# Changes to a minibinder against phosphocarrier protein HPr

The binder covered a surface of helices, strands and adjoining loops on the phosphocarrier protein HPr from a Clostridiales bacterium. Leucines and a phenylalanine lay there among small and polar residues.

Target sequence: MIKRKVTLGGTVPFTAQRAQQLVALANTFSANILLQDRRGSFNGKSLLGVLSLGKLTGLEVTLIAEGMDEEAAVDALTASLESENEPSLT

Starting design, a helical minibinder of 92 residues: SLRARIRELRYVIEWARNARPEEMAELRELVAEALRLASESEPNPRMRRALRRAFRRIRRAPPEEYRRVIVEALREALREAERLLREVLANQ

Modelled complex:
């Protein structure tokens, strides 16, 4: 199990495209994925769960991964969550 | 878990209540898809049915009612999740 604090980047709130891309990325890993804030935990492989982050951009969340590929999952998802400057807008 | 479902529903309800009018069409599509996917992975049959009902209500909403129907459908699903949680806790 790996826990990592991640500062959410990007525009607030999450766009539809960003939420769907994050969920698709999370589902490529076998590890269980949770995103935790001060109010609780939600499923990073669930679109409903990721949509709950829409009010939290600019805040820290705890990314939790547990499984065979947990390290790869945390690294990839951290990069996705912290990437904010340019969701392919060019 | 039912606690996670309740938190998710509460957050999305608040987003729907406060979203800008021009965001409502995109929000409707996102929320409907999220409910569909959630229902497909939901193990509790009563919660699964509540999620599917909310999905169908939101999908069928006319554009002038998006906010109202999204909020009401999600609140109905939330009430079922809260009732189920109370039943689970009462059996411990």

All structures and shifts in binding were computed, and none was checked by measurement. Each mutant was compared with the reference, meaning the best design up to that point. Target residues are marked HPr, and all others belong to the binder.

## 1. Mutant L37E

The predicted binding outlook for L37E was positive. The starting design had no reliable placement on HPr, whereas this mutant did. Its glutamate, on helix 2, lay against HPr L47 and hydrogen-bonded to that residue's backbone. A carboxylate can accept a bond from a backbone amide and a leucine side chain cannot, which probably helped anchor the binder. This mutant became the reference.

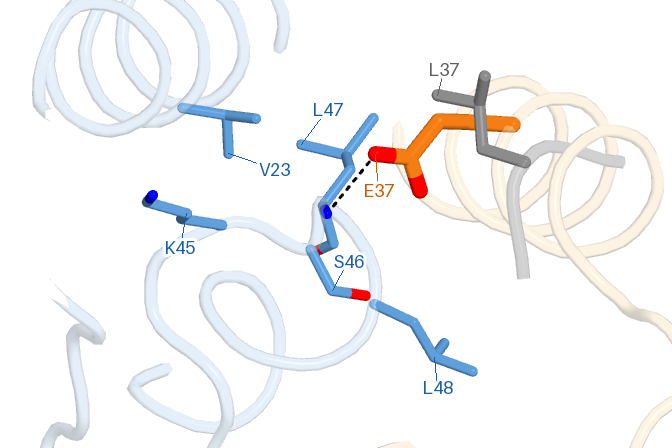
L37E beside HPr S46, L47 and L48, with the old side chain in gray, the new one in orange and target residues in blue. The close-ups each come from a single predicted structure, whose polar contacts are dashed; the discussion ignores those that don't recur across predictions.

## 2. Mutant E8L, L30W

As a result of E8L and L30W, much predicted affinity was lost. E8 on helix 1 had rested on HPr L48 and G49, and L30 on helix 2 on HPr A16 and L51. The mutant could not be placed with confidence. Tryptophan may have been too bulky, but neither change was isolated, and both were dropped.

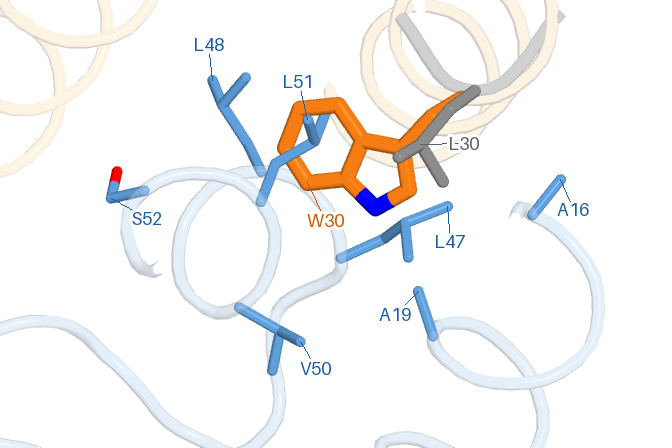
L30W overlaid on the reference pose, near HPr A16, L47 and L51.

## 3. Mutant E8F, E37D

As far as modelled binding went, E8F with E37D was strongly detrimental. No dependable pose remained, and the pair was discarded. Aspartate keeps the charge but may be too short to reach the HPr L47 backbone. The phenylalanine could equally have crowded HPr L48 and G49.

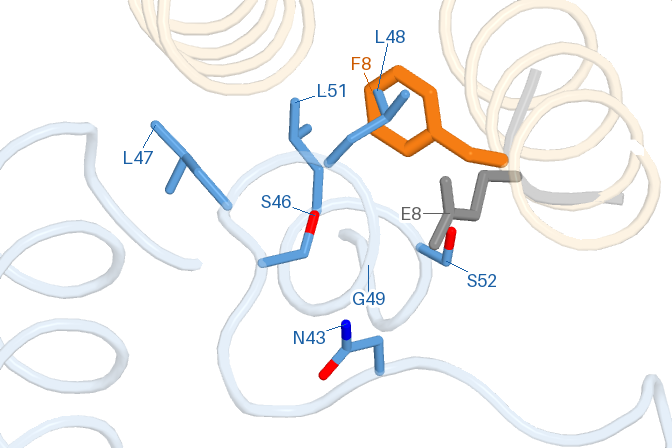
E8F overlaid on the reference pose, near HPr N43, L48 and G49.

## 4. Mutant A4M, R5L

With A4M and R5L, computed binding went up. A4 on helix 1 had made no lasting contact, while the longer methionine reached HPr L34, F42 and N43 on the strands. Position 5 only grazed HPr L48, before and after. Elsewhere, E8 gained a hydrogen bond to the HPr N43 backbone, and E37 settled against HPr S46. Nonpolar packing by methionine seemed the likelier cause, though the changes were not separated. Both were carried forward.

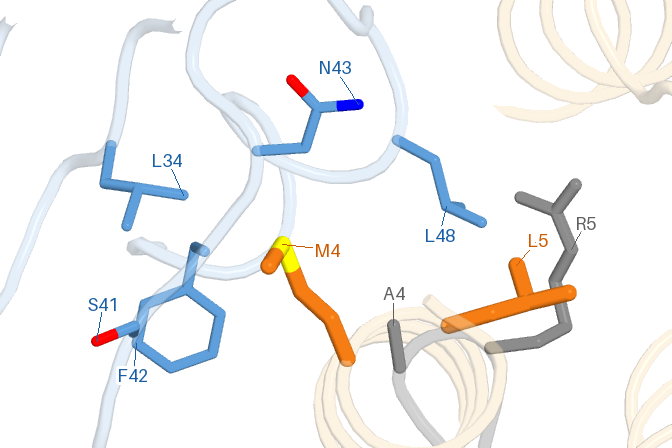
A4M and R5L with HPr L34, F42, N43 and L48.

## 5. Mutant E37H

The binding outlook for E37H was predicted to be negative. Histidine kept neither the contact with HPr S46 nor the hydrogen bond to the HPr L47 backbone. This single change suggested that the site needed glutamate's reach and carboxylate, and that polarity alone was not enough. E37 stayed.

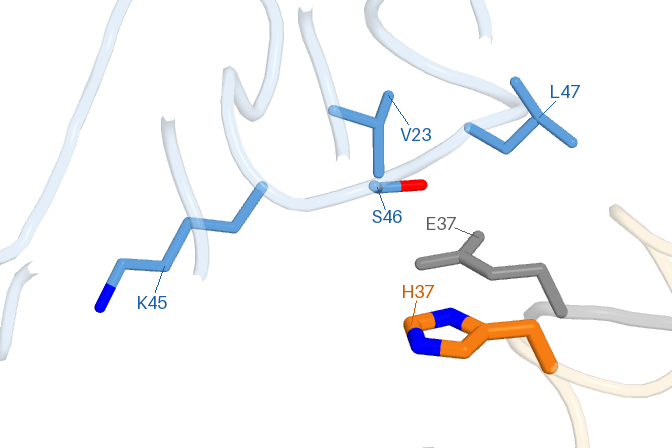
E37H near HPr K45, S46 and L47.

## 6. Mutant V12I, E23N, E37L

V12I, E23N and E37L together resulted in a loss of predicted affinity. Leucine at 37 gave up the backbone bond, and position 23 made no stable contact in either form. On helix 1, I12 pressed on HPr L48 and L51, which valine had only brushed. E26 gained a hydrogen bond to the HPr A16 backbone, and A38 met HPr L48 as L9 left it. The added contacts apparently did not make up for losing E37, and the reference stood.

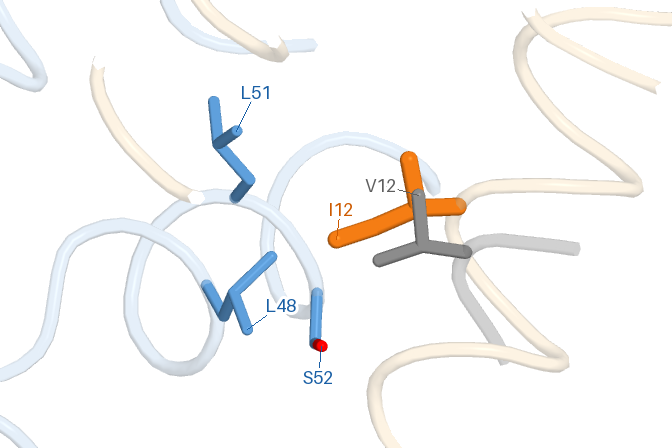
V12I with HPr L48, L51 and S52.

## 7. Mutant E29R, E37K

For expected binding to HPr, E29R with E37K was highly detrimental. The mutant had no trustworthy pose and was set aside. E29 had not engaged the target, so suspicion fell on lysine at 37, whose charged amine cannot accept a backbone hydrogen bond. An effect of the charge reversal at 29 could not be excluded.

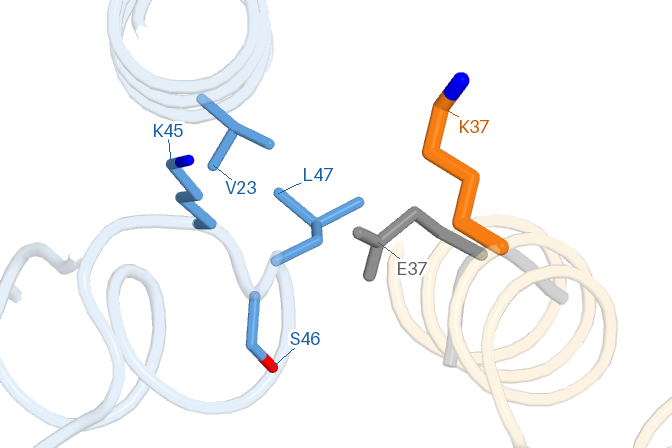
E37K near HPr K45, S46 and L47.

## 8. Mutant M4A, V12I, E37F

With M4A, V12I and E37F, predicted binding went down sharply, and the binder's placement became uncertain. Alanine removed the side chain that had covered HPr L34, F42 and N43, and phenylalanine offered no acceptor for the HPr L47 backbone. Weakening both helices' hold at once was a plausible explanation, with the part played by I12 unknown. None of the changes was kept.

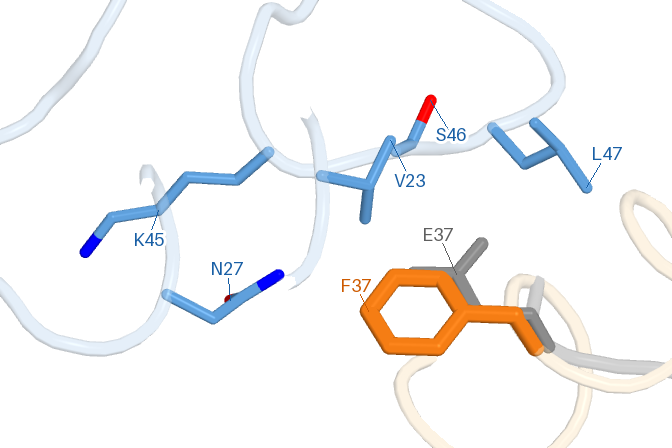
E37F overlaid on the reference pose, near HPr V23, S46 and L47.

## 9. Mutant W15L, A38E

The computed binding outlook for W15L with A38E was strongly positive. W15 on helix 1 had lain against HPr L51 and G54, and the smaller leucine lay against HPr G54 and K55. On helix 2, E38 reached HPr L48, where alanine had made no regular contact. E8 also met HPr F42, and E26 came against HPr A16 and hydrogen-bonded to its backbone.

Removing the large ring may have let the helices seat better, while glutamate's methylene groups could cover part of HPr L48. Neither change could be credited alone, and both entered the reference.

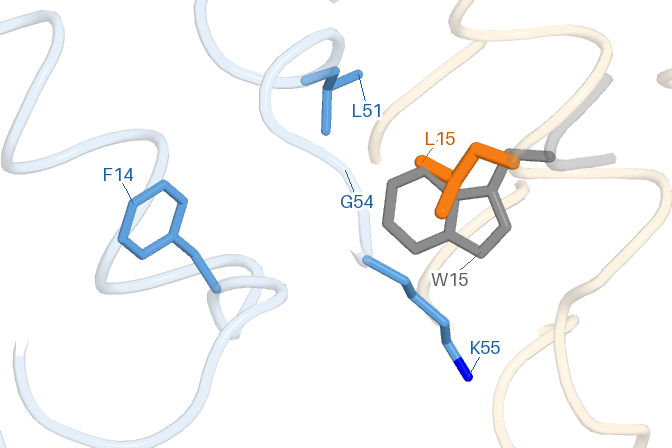
W15L with HPr L51, G54 and K55.

## 10. Mutant V12I, E26I

As a result of V12I and E26I, modelled affinity fell steeply. I12 touched HPr L48 and L51, just as valine did in this reference. E26 on helix 2 had contacted HPr T15 and A16 and bonded to the latter's backbone, but isoleucine merely skimmed HPr A16. Losing that polar anchor was the more probable cause, and the mutant was dropped.

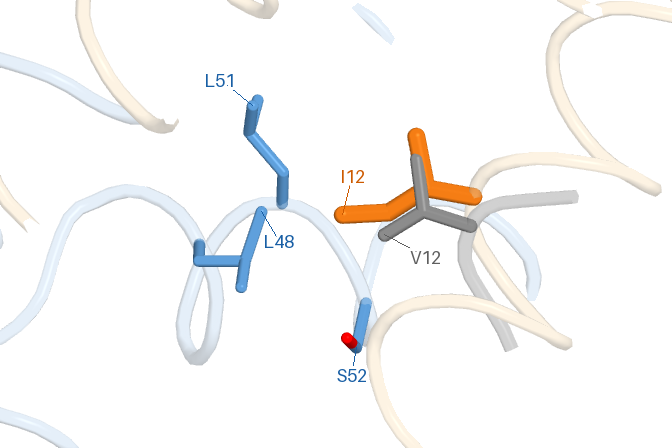
V12I beside HPr L48, L51 and S52.

## 11. Mutant L2Y

As far as predicted binding went, L2Y was about neutral. Neither residue at this position, near the start of helix 1, held a contact with the target. E8 lost its packing against HPr F42 at no evident cost. L2 was retained.

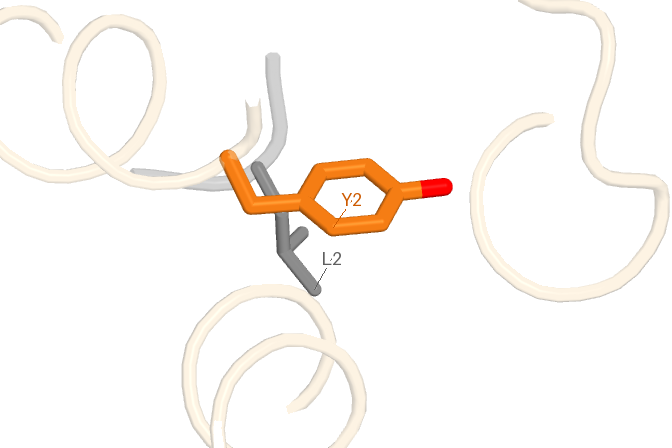
L2Y, with no target residue close enough to be drawn.

## 12. Mutant L5F, E23D, L30H

With L5F, E23D and L30H, expected binding went far down, and no convincing pose emerged. L30 had sat in a nonpolar patch formed by HPr A16, L47 and L51, which a polar histidine probably suited poorly. L5 had only brushed HPr L48 and E23 had had no regular partner, although those changes could have contributed. The reference was kept.

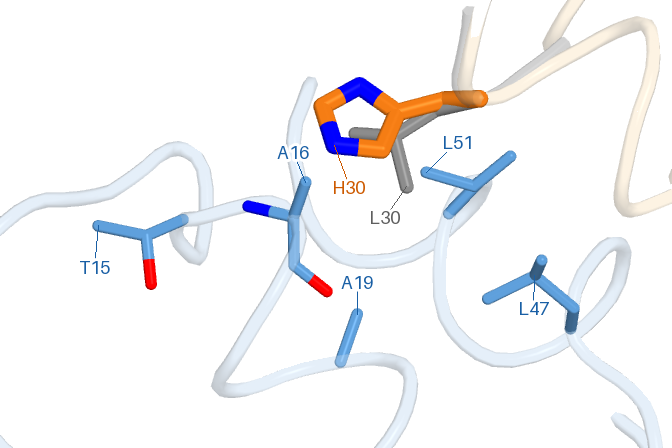
L30H with HPr A16, L47 and L51.

## 13. Mutant R20D

The predicted binding outlook for R20D was roughly neutral. Arginine in this loop had made no persistent contact, and aspartate just reached HPr K55. The charges were complementary, but so glancing a contact probably added little. The change was not adopted.

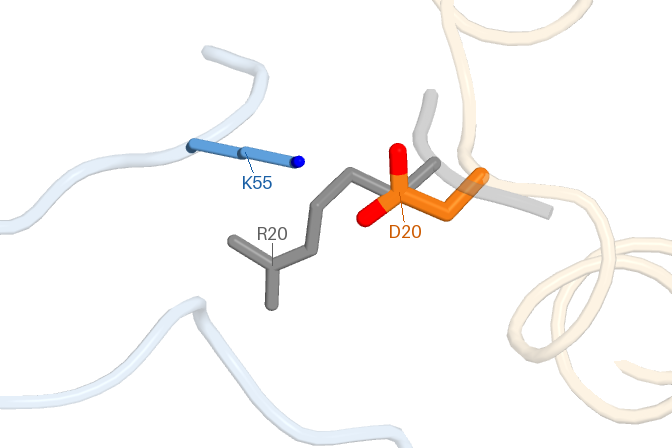
R20D near HPr K55.

## 14. Mutant E26I, E37L

As a result of E26I and E37L, computed affinity was lost. Neither nonpolar side chain held on to the target, so the bonds to the backbones of HPr A16 and L47 disappeared. E38 gained a hydrogen bond to HPr S46, perhaps a partial substitute. The contacts did not clearly explain why the loss was milder than in mutant 10. Both glutamates stayed.

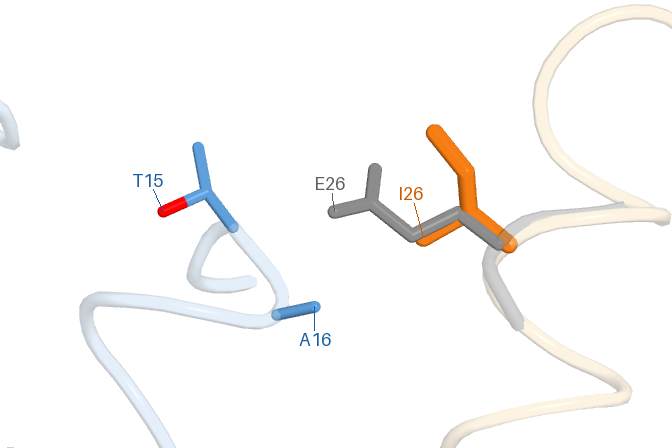
E26I near HPr T15 and A16.

## 15. Mutant R20K, E37I

For modelled binding, R20K with E37I was severely detrimental. Position 20 remained uninvolved, while isoleucine lost glutamate's hold on HPr S46 and L47. Y11 newly touched HPr L56 and E38 bonded to HPr S46, without rescuing the mutant. The missing carboxylate at 37 again seemed responsible, and the pair was rejected.

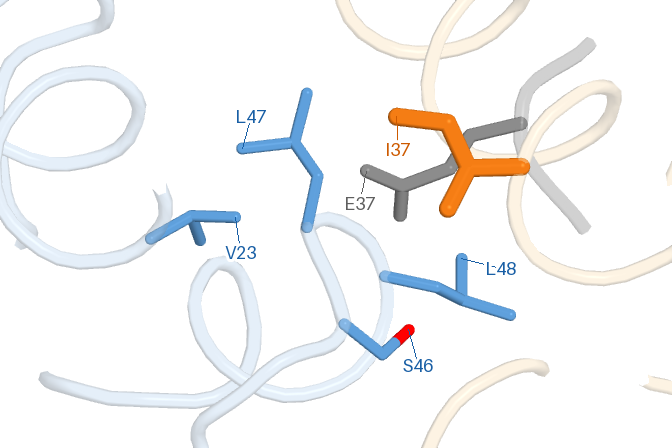
E37I near HPr S46, L47 and L48.

## 16. Mutant V12T, P43R, M47L

With V12T, P43R and M47L, predicted binding went up. Threonine, similar in shape to valine but more polar, kept the contact with HPr L48 and lost the one with HPr L51. Binder positions 43, in a loop, and 47, on helix 3, had no sustained target contact before or after. The contacts did not explain the gain. All three changes were kept.

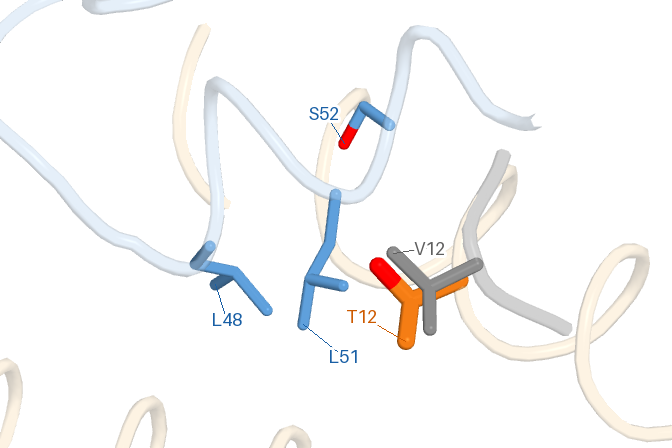
V12T with HPr L48, L51 and S52.

## Final design

Mutant 16 was the best design overall, with a confidently modelled interface and far better predicted binding than the start. It carried A4M, R5L, V12T, W15L, L37E, A38E, P43R and M47L.

Final sequence: SLRMLIRELRYTIELARNARPEEMAELRELVAEALREESESERNPRLRRALRRAFRRIRRAPPEEYRRVIVEALREALREAERLLREVLANQ

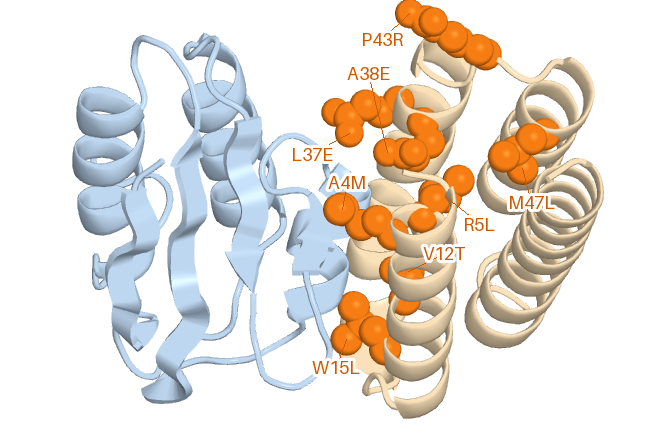
The final complex, with HPr in pale blue, the binder in pale orange and side chains that differ from the start as orange spheres.

## What HPr wants from a binder

The predictions favored nonpolar packing on the target's leucines, flanked by glutamates bonded to its backbone. The clearest case was E37 at HPr L47, since every mutant that replaced it fared worse. E26 at HPr A16 and E8 at HPr N43 appeared to serve similarly, though they were replaced only alongside other changes.

In the favored model, L30 covered HPr A16, L47 and L51, while L9, T12, A34 and E38 surrounded HPr L48. The long, flexible M4 lay on the strands, joined at HPr F42 by R7 and Y11, and E23 formed a salt bridge with HPr K55. Leucine at 15 and glutamate at 38 were favored as a pair.

The predictions argued against histidine at 37 and, in combined changes, against shorter, nonpolar or positive residues there. With the same caveat, they disfavored nonpolar residues at 8 and 26, tryptophan or histidine at 30, and isoleucine at 12.